# Replacements in an antibody Fv against a PadR family regulator

The target was a PadR family transcriptional regulator from Luedemannella.

Target sequence: MDTTQLLKGVLDLAVLAVLRDEDGYGYDILRRLRSSGLEEVGDASVYGTLRRLFQAGYLTTYVVPSEEGPHRKYYALNAAGRSQLATSGKVWRAFATTMDTILAERGATT

Starting Fv, numbered sequentially along each chain: VH: EVQLVESGGGLVQPGGSLRLSCAASGYTFTFRDMHWVRQAPGKGLEWVARVDPESGKTSYNQKFKGRFTLSVDNSKNTAYLQMNSLRAEDTAVYYCARHPIMWWGQGTLVTVSS VL: DIQMTQSPSSLSASVGDRVTITCRSSQSISYKNYKPLLHWYQQKPGKAPKLLIYTVDRLKSGVPSRFSGSGSGTDFTLTISSLQPEDFATYFCSQQYTTPITFGQGTKVEIK

Computed backbone of the complex, before any changes:
């Protein structure tokens, strides 16, 4: 199992966290995720995640026109999105603690 | 957190020149446009110019036609506003602000007086 | 250029009062069916502007819920539902749909 398969389970949470910090557009969010250490995340995964979160009612959007290039569609968390981030973060922390326990070897260093 | 720090303001004579700097931190500098906005004492806000740090492309308020030049140094995460042929009416606090929803620096005062 | 006209220029009110400030754009500041790019700022003496509300009605994180925005087309309103002593400031709207970016002239709110 590689990093790409691990990402399938957590990318929603990562995108919510990025948008909690600041509204963003697709390429912006991709670059922010990569700079945070998720270097293998791809465009299609981020776009698909944004679509899924928007359809679930967690995001709002606005468009900023550009005089020299394509208009940029920004995504922002709404109240439901902030609540979902809090809930999903708690679930992730519990899961991560459990996995660390299961993966621990008695009498071994990490 | 986003921080914008302007510098380079001061007293200058009419006809003189001054270069303002805006040092940015807390985000990736090339991801957002940088704007300059000024406010004369006791007056409202007036947009001056913007730059896309990634492409280097700029737009200017026509009011400042040819007198002001905005540039970036991406290696220093800094935008520069070069102001030439300064006039008394250019006396203002100059802010840098990051787009699309402006995050403002503290401003730097430019005084143009004999 | 898109002119932003703000009303009133100043007002005095007591703590607890409901305050409204209006802003009108000289033309549309919307891309297609998306929210108008109309933002509200608060500025205290000697300080940089602080964002309160963006895209008409979206409250910036950390801004008290007594602030709200509304409007459509070219007519927009900032409301403070119950004025507090810390709300003494100048308020202005801004359109950031097209360059030159333009600002309302400001409304000075004074507390009696």
């Amino acid at each position: 199992m590689d990093t790409t398969q691990l990402l399938k389970g957590v990318l929603d949470l990562a995108v919510l966290a990025v948008l909690r910090d600041e509204d963003g557009y697709g390429y912006d969010i991709l670059r922010r995720l990569r700079s945070s250490g998720l270097e293998e995340v791809g465009d299609a995964s981020v776009y698909g995640t944004l679509r899924r979160l928007f359809q679930a009612g967690y995001l709002t959007t606005y468009v900023v026109p550009s005089e020299e290039g394509p208009h940029r569609k920004y995504y922002a968390l709404n109240a439901a999105g902030r609540s979902q981030l809090a809930t999903s973060g708690k679930v992730w922390r519990a899961f991560a603690t459990t996995m660390d326990t299961i993966l621990a070897e008695r009498g071994a260093t990490t | 957190e986003v921080q914008l720090v302007e510098s380079g303001g001061g007293l200058v004579q009419p006809g003189g020149s001054l270069r303002l700097s805006c040092a940015a931190s807390g985000y990736t500098f090339t991801f957002r446009d940088m704007h300059w906005v000024r406010q004369a004492p006791g007056k409202g806000l007036e947009w001056v110019a913007r730059v896309d740090p990634e492409s280097g492309k700029t737009s200017y308020n026509q009011k400042f036609k040819g007198r002001f030049t905005l540039s970036v140094d991406n290696s220093k995460n800094t935008a520069y506003l070069q102001m030439n042929s300064l006039r008394a009416e250019d006396t203002a606090v100059y802010y840098c602000a990051r787009h699309p929803i402006m995050w403002w620096g503290q401003g730097t005062l430019v005084t143009v007086s004999s | 250029d898109i002119q932003m006209t703000q009303s009133p220029s100043s007002l005095s009110a007591s703590v607890g009062d409901r305050v409204t400030i209006t802003c009108r754009s000289s033309q549309s500041i919307s891309y297609k069916n998306y929210k108008p790019l109309l933002h509200w700022y608060q500025q205290k003496p000697g300080k940089a502007p602080k964002l309160l509300i963006y895209t008409v009605d979206r409250l910036k994180s950390g801004v008290p819920s007594r602030f709200s925005g509304s409007g459509s087309g070219t007519d927009f309103t900032l409301t403070i539902s119950s004025l507090q002593p810390e709300d003494f400031a100048t308020y202005f709207c801004s359109q950031q749909y097209t360059t030159p970016i333009t600002f309302g002239q400001g409304t000075k709110v004074e507390i009696k």

All structures and binding outcomes here were computed predictions, not measurements.

## Heavy S59G

Heavy S59G versus the baseline, initially the starting Fv: predicted equivalent. The serine, in CDR-H2, had only grazed target E67, and glycine made no lasting contact. A like-charge approach between heavy D52 and target E68 also disappeared. The serine apparently contributed little, and the baseline was unchanged.

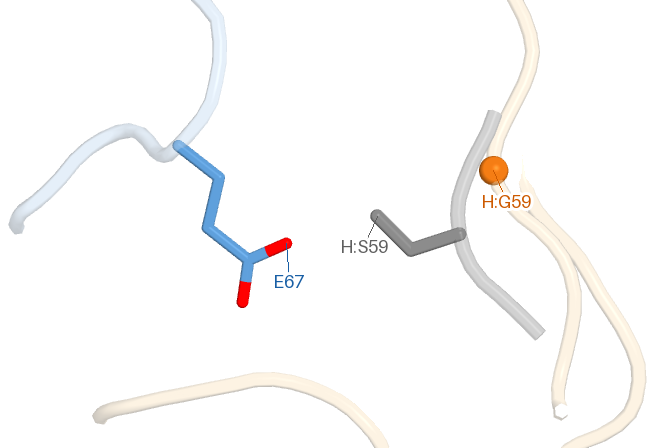
Heavy S59G near target E67, with the old side chain gray, the new one orange and target residues blue. Throughout, dashed lines are the polar contacts of just the one model drawn; the discussion ignores those that don't recur across predictions.

## Heavy R32S and heavy R98L

The variant with heavy R32S and heavy R98L was predicted to be a far weaker binder than the baseline. Heavy R32, in CDR-H1, had formed salt bridges with target E22 and D28 and hydrogen-bonded to the D23 backbone. Heavy R98, in CDR-H3, had also paired with E22. The variant could not be placed reliably on the target. Removing two positive charges from this acidic patch was the likely cause, although their effects could not be separated.

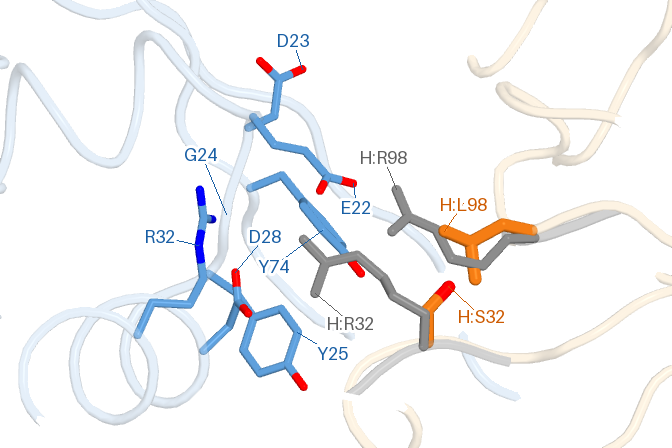
Heavy R32S and R98L, laid onto the earlier design's pose, with target residues including E22, D23 and D28.

## Heavy F31Y and light Y31K

With heavy F31Y and light Y31K, the Fv was expected to bind much less avidly than the baseline. Heavy F31, in CDR-H1, had rested against the target's helical R31 and R32, with a backbone hydrogen bond to Y25. Light Y31, in CDR-L1, had packed against target V63 and H71. No dependable pose emerged. Either the added hydroxyl or the exchange of a ring for a flexible, charged chain might have disrupted packing.

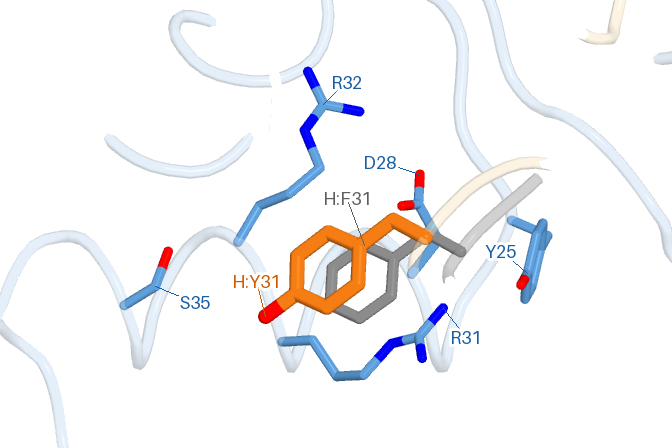
Heavy F31Y with target Y25, D28, R31, R32 and S35.

## Heavy F31D and light Y31N

Heavy F31D plus light Y31N versus the baseline: predicted far worse. Both aromatic rings gave way to short polar groups, and the modelled complex had no trustworthy arrangement. Aspartate might in principle pair with target R31 or R32, but neither new residue offered a ring's broad packing surface. Neither could be blamed individually.

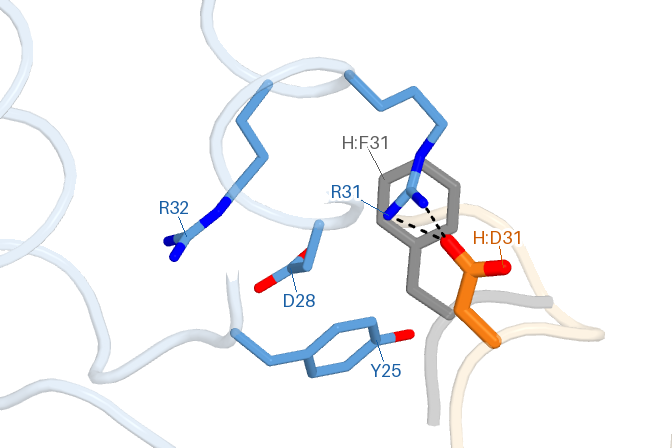
Heavy F31D with target Y25, D28, R31 and R32.

## Light Y31H

As a variant of the baseline, light Y31H was a weaker predicted binder. Tyrosine had lain against target V63 and H71, whereas histidine held no steady contact. The smaller, more polar ring seemed a poor substitute on this partly hydrophobic surface, so tyrosine stayed.

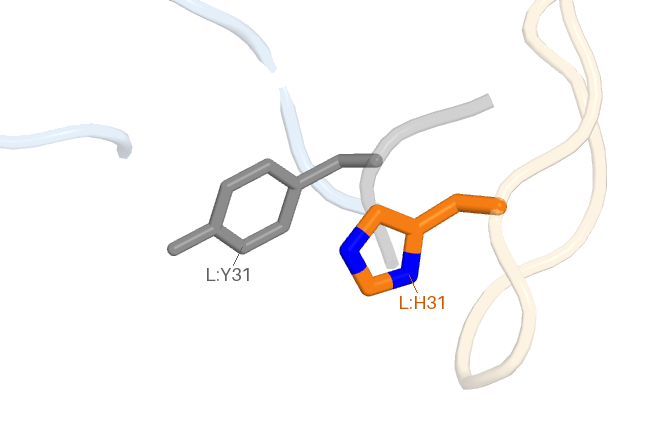
Light Y31H, with the old binder laid onto the new pose and no target residue near enough to draw.

## Heavy D33F

The Fv with heavy D33F was expected to bind about as avidly as the baseline. The CDR-H1 aspartate had no persistent target contact, and phenylalanine only brushed target R72. Heavy R50 lost its salt bridge to target E68, while heavy D52 lost its like-charge approach to the same residue. Those changes may have offset each other. The replacement was not kept.

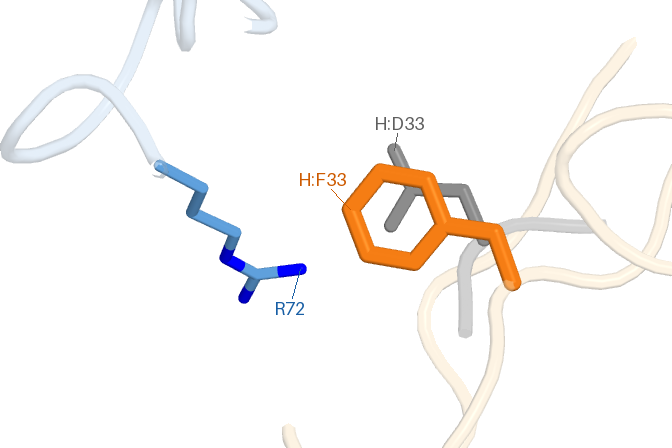
Heavy D33F beside target R72.

## Heavy P100I

Heavy P100I versus the baseline: predicted equivalent. The CDR-H3 proline had packed against target Y74. Isoleucine instead met Y62 and V64 on the neighbouring strand, and heavy H99 took over Y74. Heavy K57 replaced heavy R50 as the salt-bridge partner of target E68, and heavy D52 no longer crowded that glutamate. Contacts were thus redistributed without evident gain, and the baseline stood.

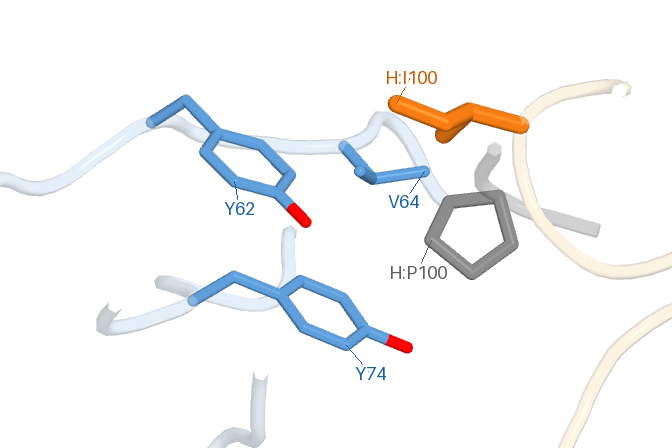
Heavy P100I with target Y62, V64 and Y74.

## Heavy R98E and light Y31D

The variant with heavy R98E and light Y31D was predicted to be a much weaker binder than the baseline. It yielded no reliable pose. One replacement put a negative charge where arginine had paired with target E22, and the other put a carboxylate where tyrosine had covered target V63 and H71. Repulsion and lost packing were both plausible causes.

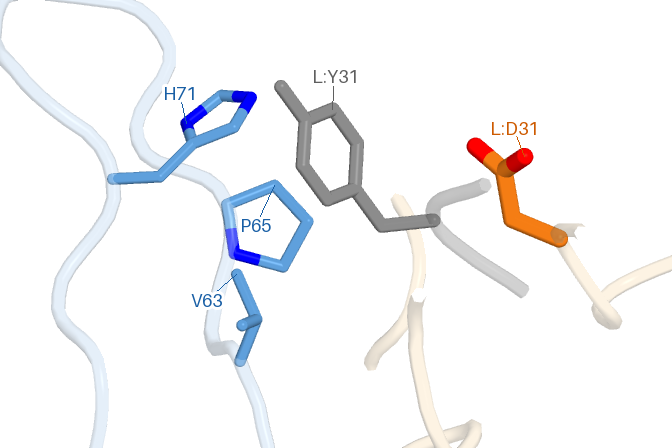
Light Y31D, laid onto the earlier design's pose, with target V63, P65 and H71.

## Heavy P100S and light T99R

With heavy P100S and light T99R, the Fv was expected to bind more avidly than the baseline. Serine made no stable target contact, but heavy H99 picked up the packing against target Y74 that proline had supplied. In CDR-L3, threonine's hydrogen bond to target E67 gave way to arginine packing against that residue. A positive side chain plausibly suited the loop bearing E67 and E68, though neither replacement was isolated. Both entered the new baseline.

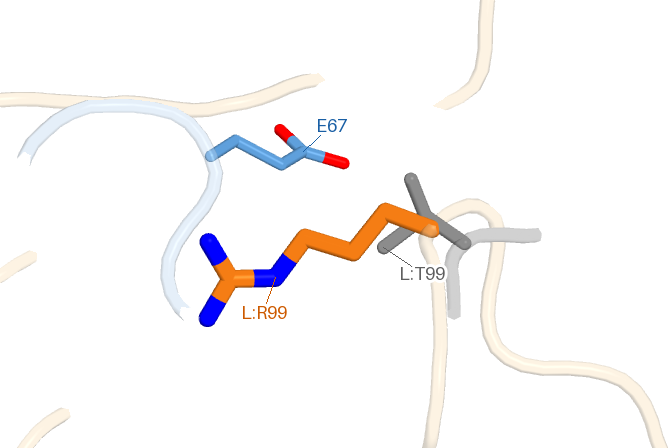
Light T99R beside target E67.

## Light T55N

Light T55N versus the updated baseline: predicted better. The CDR-L2 threonine had packed against target Y62, which asparagine only skimmed. Light R58 also lost packing against Y62 and a hydrogen bond to the target T61 backbone. These losses did not explain the improvement. Light N55 was carried into the baseline.

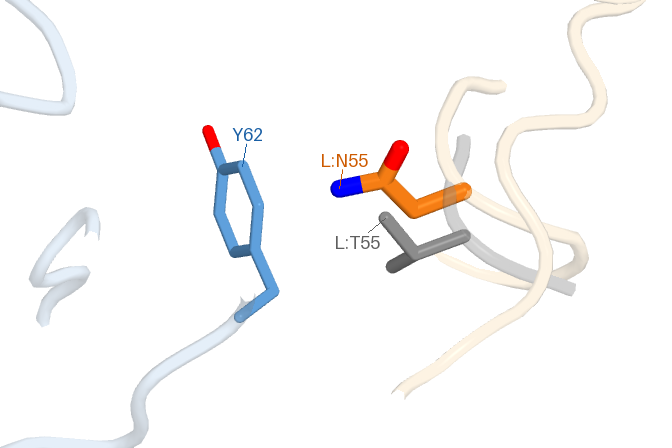
Light T55N beside target Y62.

## Heavy R32H and light N55T

The variant with heavy R32H and light N55T was a far weaker predicted binder than the baseline. Histidine packed against and hydrogen-bonded to target E22, but lacked arginine's salt bridges and its bond to the D23 backbone. Threonine restored packing against target Y62. Heavy D33 gained a salt bridge to target R72, while heavy R50 lost its bridge to E68 and heavy F31 lost some of its hold on the helix. The missing arginine probably mattered, but the reversion also undid a favorable replacement.

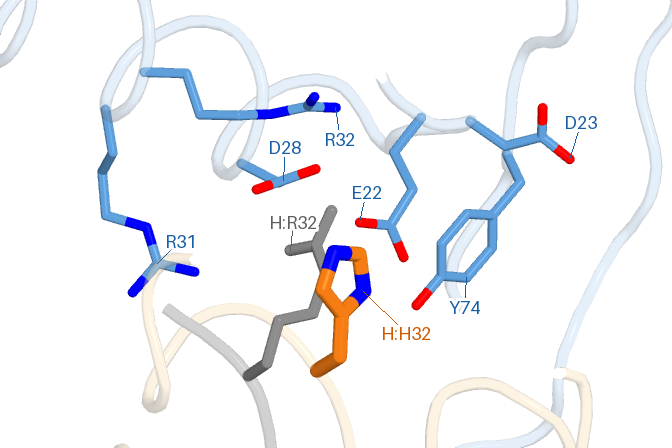
Heavy R32H with target residues including E22, D23 and D28.

## Heavy F31D and light Y31F

With heavy F31D and light Y31F, the Fv was expected to bind far less avidly than the baseline. Heavy F31 had packed against target R31, R32 and S35. Aspartate formed a salt bridge with R31 but sat close to the like-charged D28. Light F31 kept none of tyrosine's contacts with target V63, P65 and H71. The pose shifted: heavy H99 gained a hydrogen bond to target Y62, while heavy R50 and E54 lost bonds to E68 and Y27, respectively. The new bonds apparently could not offset the combined losses.

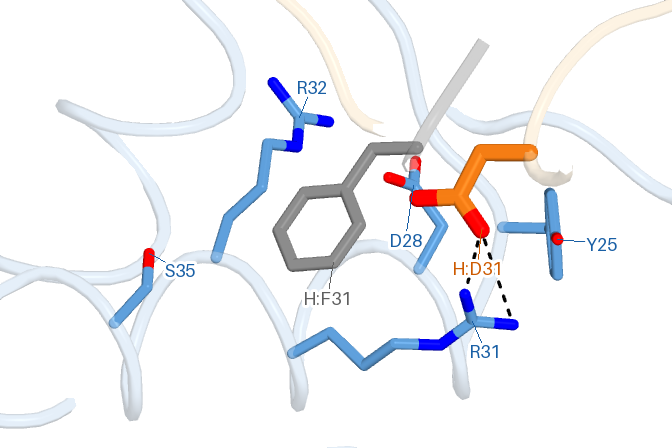
Heavy F31D with target residues including D28, R31, R32 and S35.

## Light N55R

Light N55R versus the baseline: predicted worse. Arginine packed against target Y62 more than asparagine had, and light Y34 gained contact with target T61. However, framework residue light Y54 lost its hydrogen bond and packing with target D23, perhaps disturbed by its bulkier neighbour. As with threonine, closer contact with Y62 brought no advantage. Asparagine was retained.

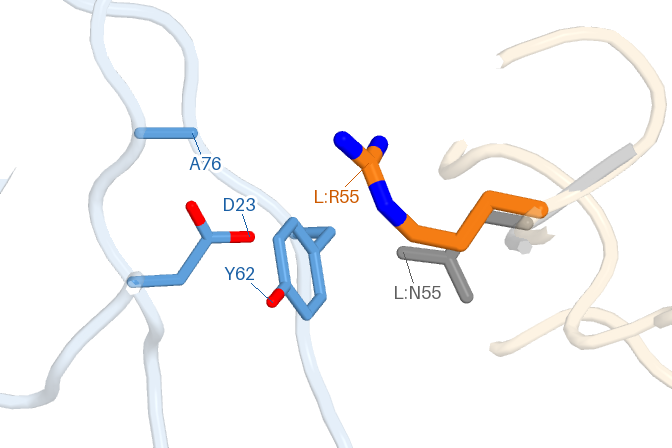
Light N55R with target D23, Y62 and A76.

## Light Y34G

As a variant of the baseline, light Y34G was predicted to be a far weaker binder. The CDR-L1 tyrosine had covered target Y62 and V63, and glycine left no lasting contact there. Heavy E54 also stopped packing against target Y27. The strand probably needed a large side chain against it, and glycine may also have loosened the binder's loop.

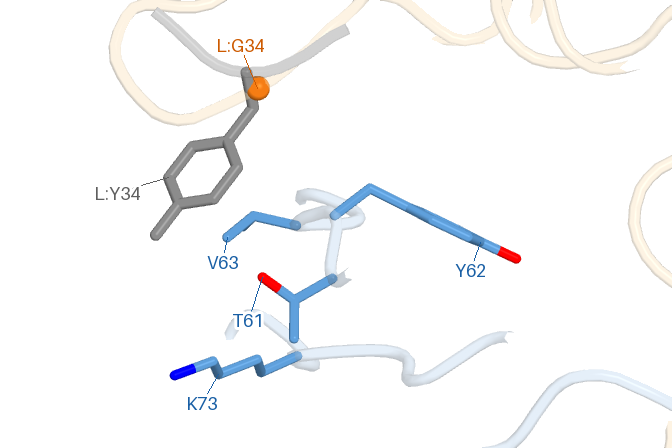
Light Y34G with target T61, Y62, V63 and K73.

## Heavy R32T

The Fv with heavy R32T was expected to bind much less avidly than the baseline. Threonine scarcely reached target E22, losing both salt bridges and the bond to the D23 backbone. Heavy H99 gained a hydrogen bond to E22 but left target Y74, and heavy E54 lost packing against Y27. Arginine's reach and charge seemed to outweigh the cost of its proximity to target R31 and R32.

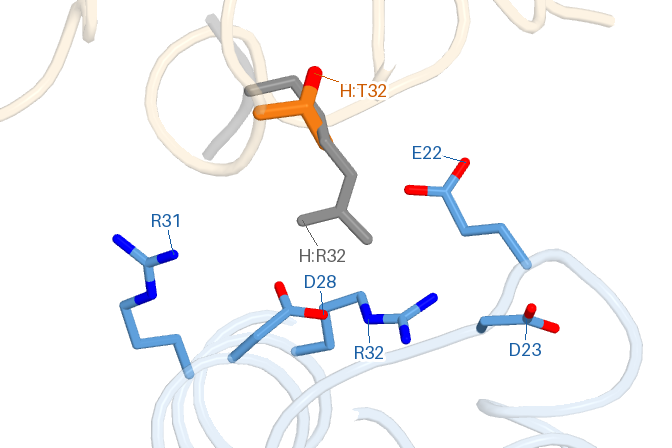
Heavy R32T with target E22, D23, D28, R31 and R32.

## Heavy F31Y

Heavy F31Y alone versus the baseline: predicted far worse. Tyrosine preserved the backbone hydrogen bond to target R31 and the packing against R31 and R32, but lost S35. Heavy E54 lost its hydrogen bond and packing with target Y27, and heavy H99 no longer packed against E22. The extra hydroxyl may have unsettled a close fit against the helix, though the contacts only partly explained so large a decline.

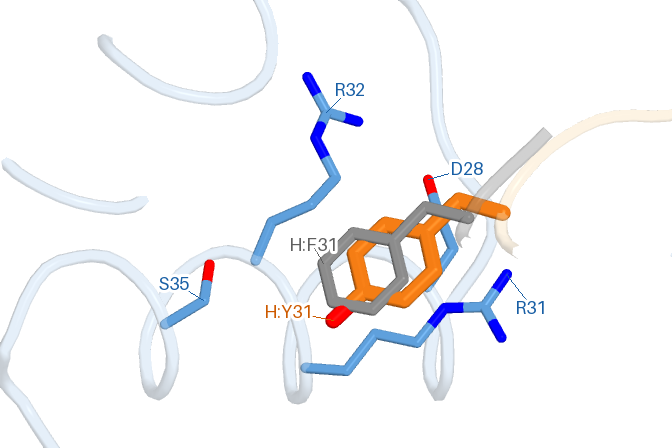
Heavy F31Y with target D28, R31, R32 and S35.

## Heavy R32H

With heavy R32H as its only replacement, the variant was a much weaker predicted binder than the baseline. Histidine made only glancing contact with target E22 and D28. Heavy H99 again gained a hydrogen bond to E22, and heavy E54 lost packing against target Y27. Shorter and mostly uncharged, histidine apparently could not reproduce arginine's network, even with light N55 in place.

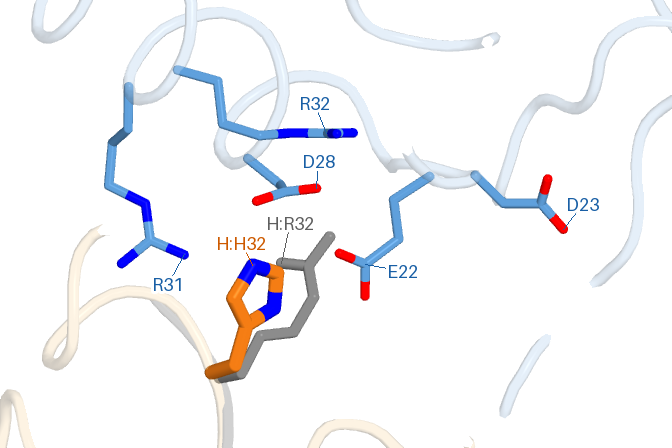
Heavy R32H with target E22, D23, D28, R31 and R32.

## Final design and target preferences

The best design carried heavy P100S, light T55N and light T99R. It was predicted to bind far better than the starting Fv, and its interface was modelled with confidence.

Final Fv: VH: EVQLVESGGGLVQPGGSLRLSCAASGYTFTFRDMHWVRQAPGKGLEWVARVDPESGKTSYNQKFKGRFTLSVDNSKNTAYLQMNSLRAEDTAVYYCARHSIMWWGQGTLVTVSS VL: DIQMTQSPSSLSASVGDRVTITCRSSQSISYKNYKPLLHWYQQKPGKAPKLLIYNVDRLKSGVPSRFSGSGSGTDFTLTISSLQPEDFATYFCSQQYTRPITFGQGTKVEIK

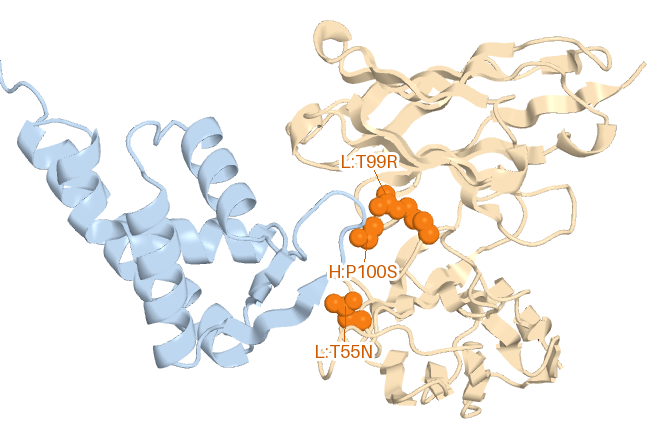
The final complex, with the target pale blue, the binder pale orange and side chains differing from the start as orange spheres.

The predictions favored long, positive side chains at the target's acidic patches. Heavy R32 bridged target E22 and D28, and neither threonine nor histidine could stand in for it. Heavy R98 also paired with E22, although it was never replaced alone. In the final model, heavy R50 and light R99 both formed salt bridges with target E68.

Elsewhere, the predictions favored particular aromatic rings: phenylalanine at heavy 31 against the target helix, tyrosine at light 31 against V63, P65 and H71, and tyrosine at light 34 against Y62 and V63. Light L37 and Y97 added packing against target V64 and P65. Polar support came from heavy E54 at target Y27 and R31, light Y54 at D23, and light R58 at T60.

Asparagine was preferred to threonine or arginine at light 55, despite touching the target less, while heavy 33, 59 and 100 tolerated the replacements tried. The predictions argued against removing the positive charge at heavy 32, shrinking the light-chain tyrosines at 31 and 34, or adding even a hydroxyl to heavy F31.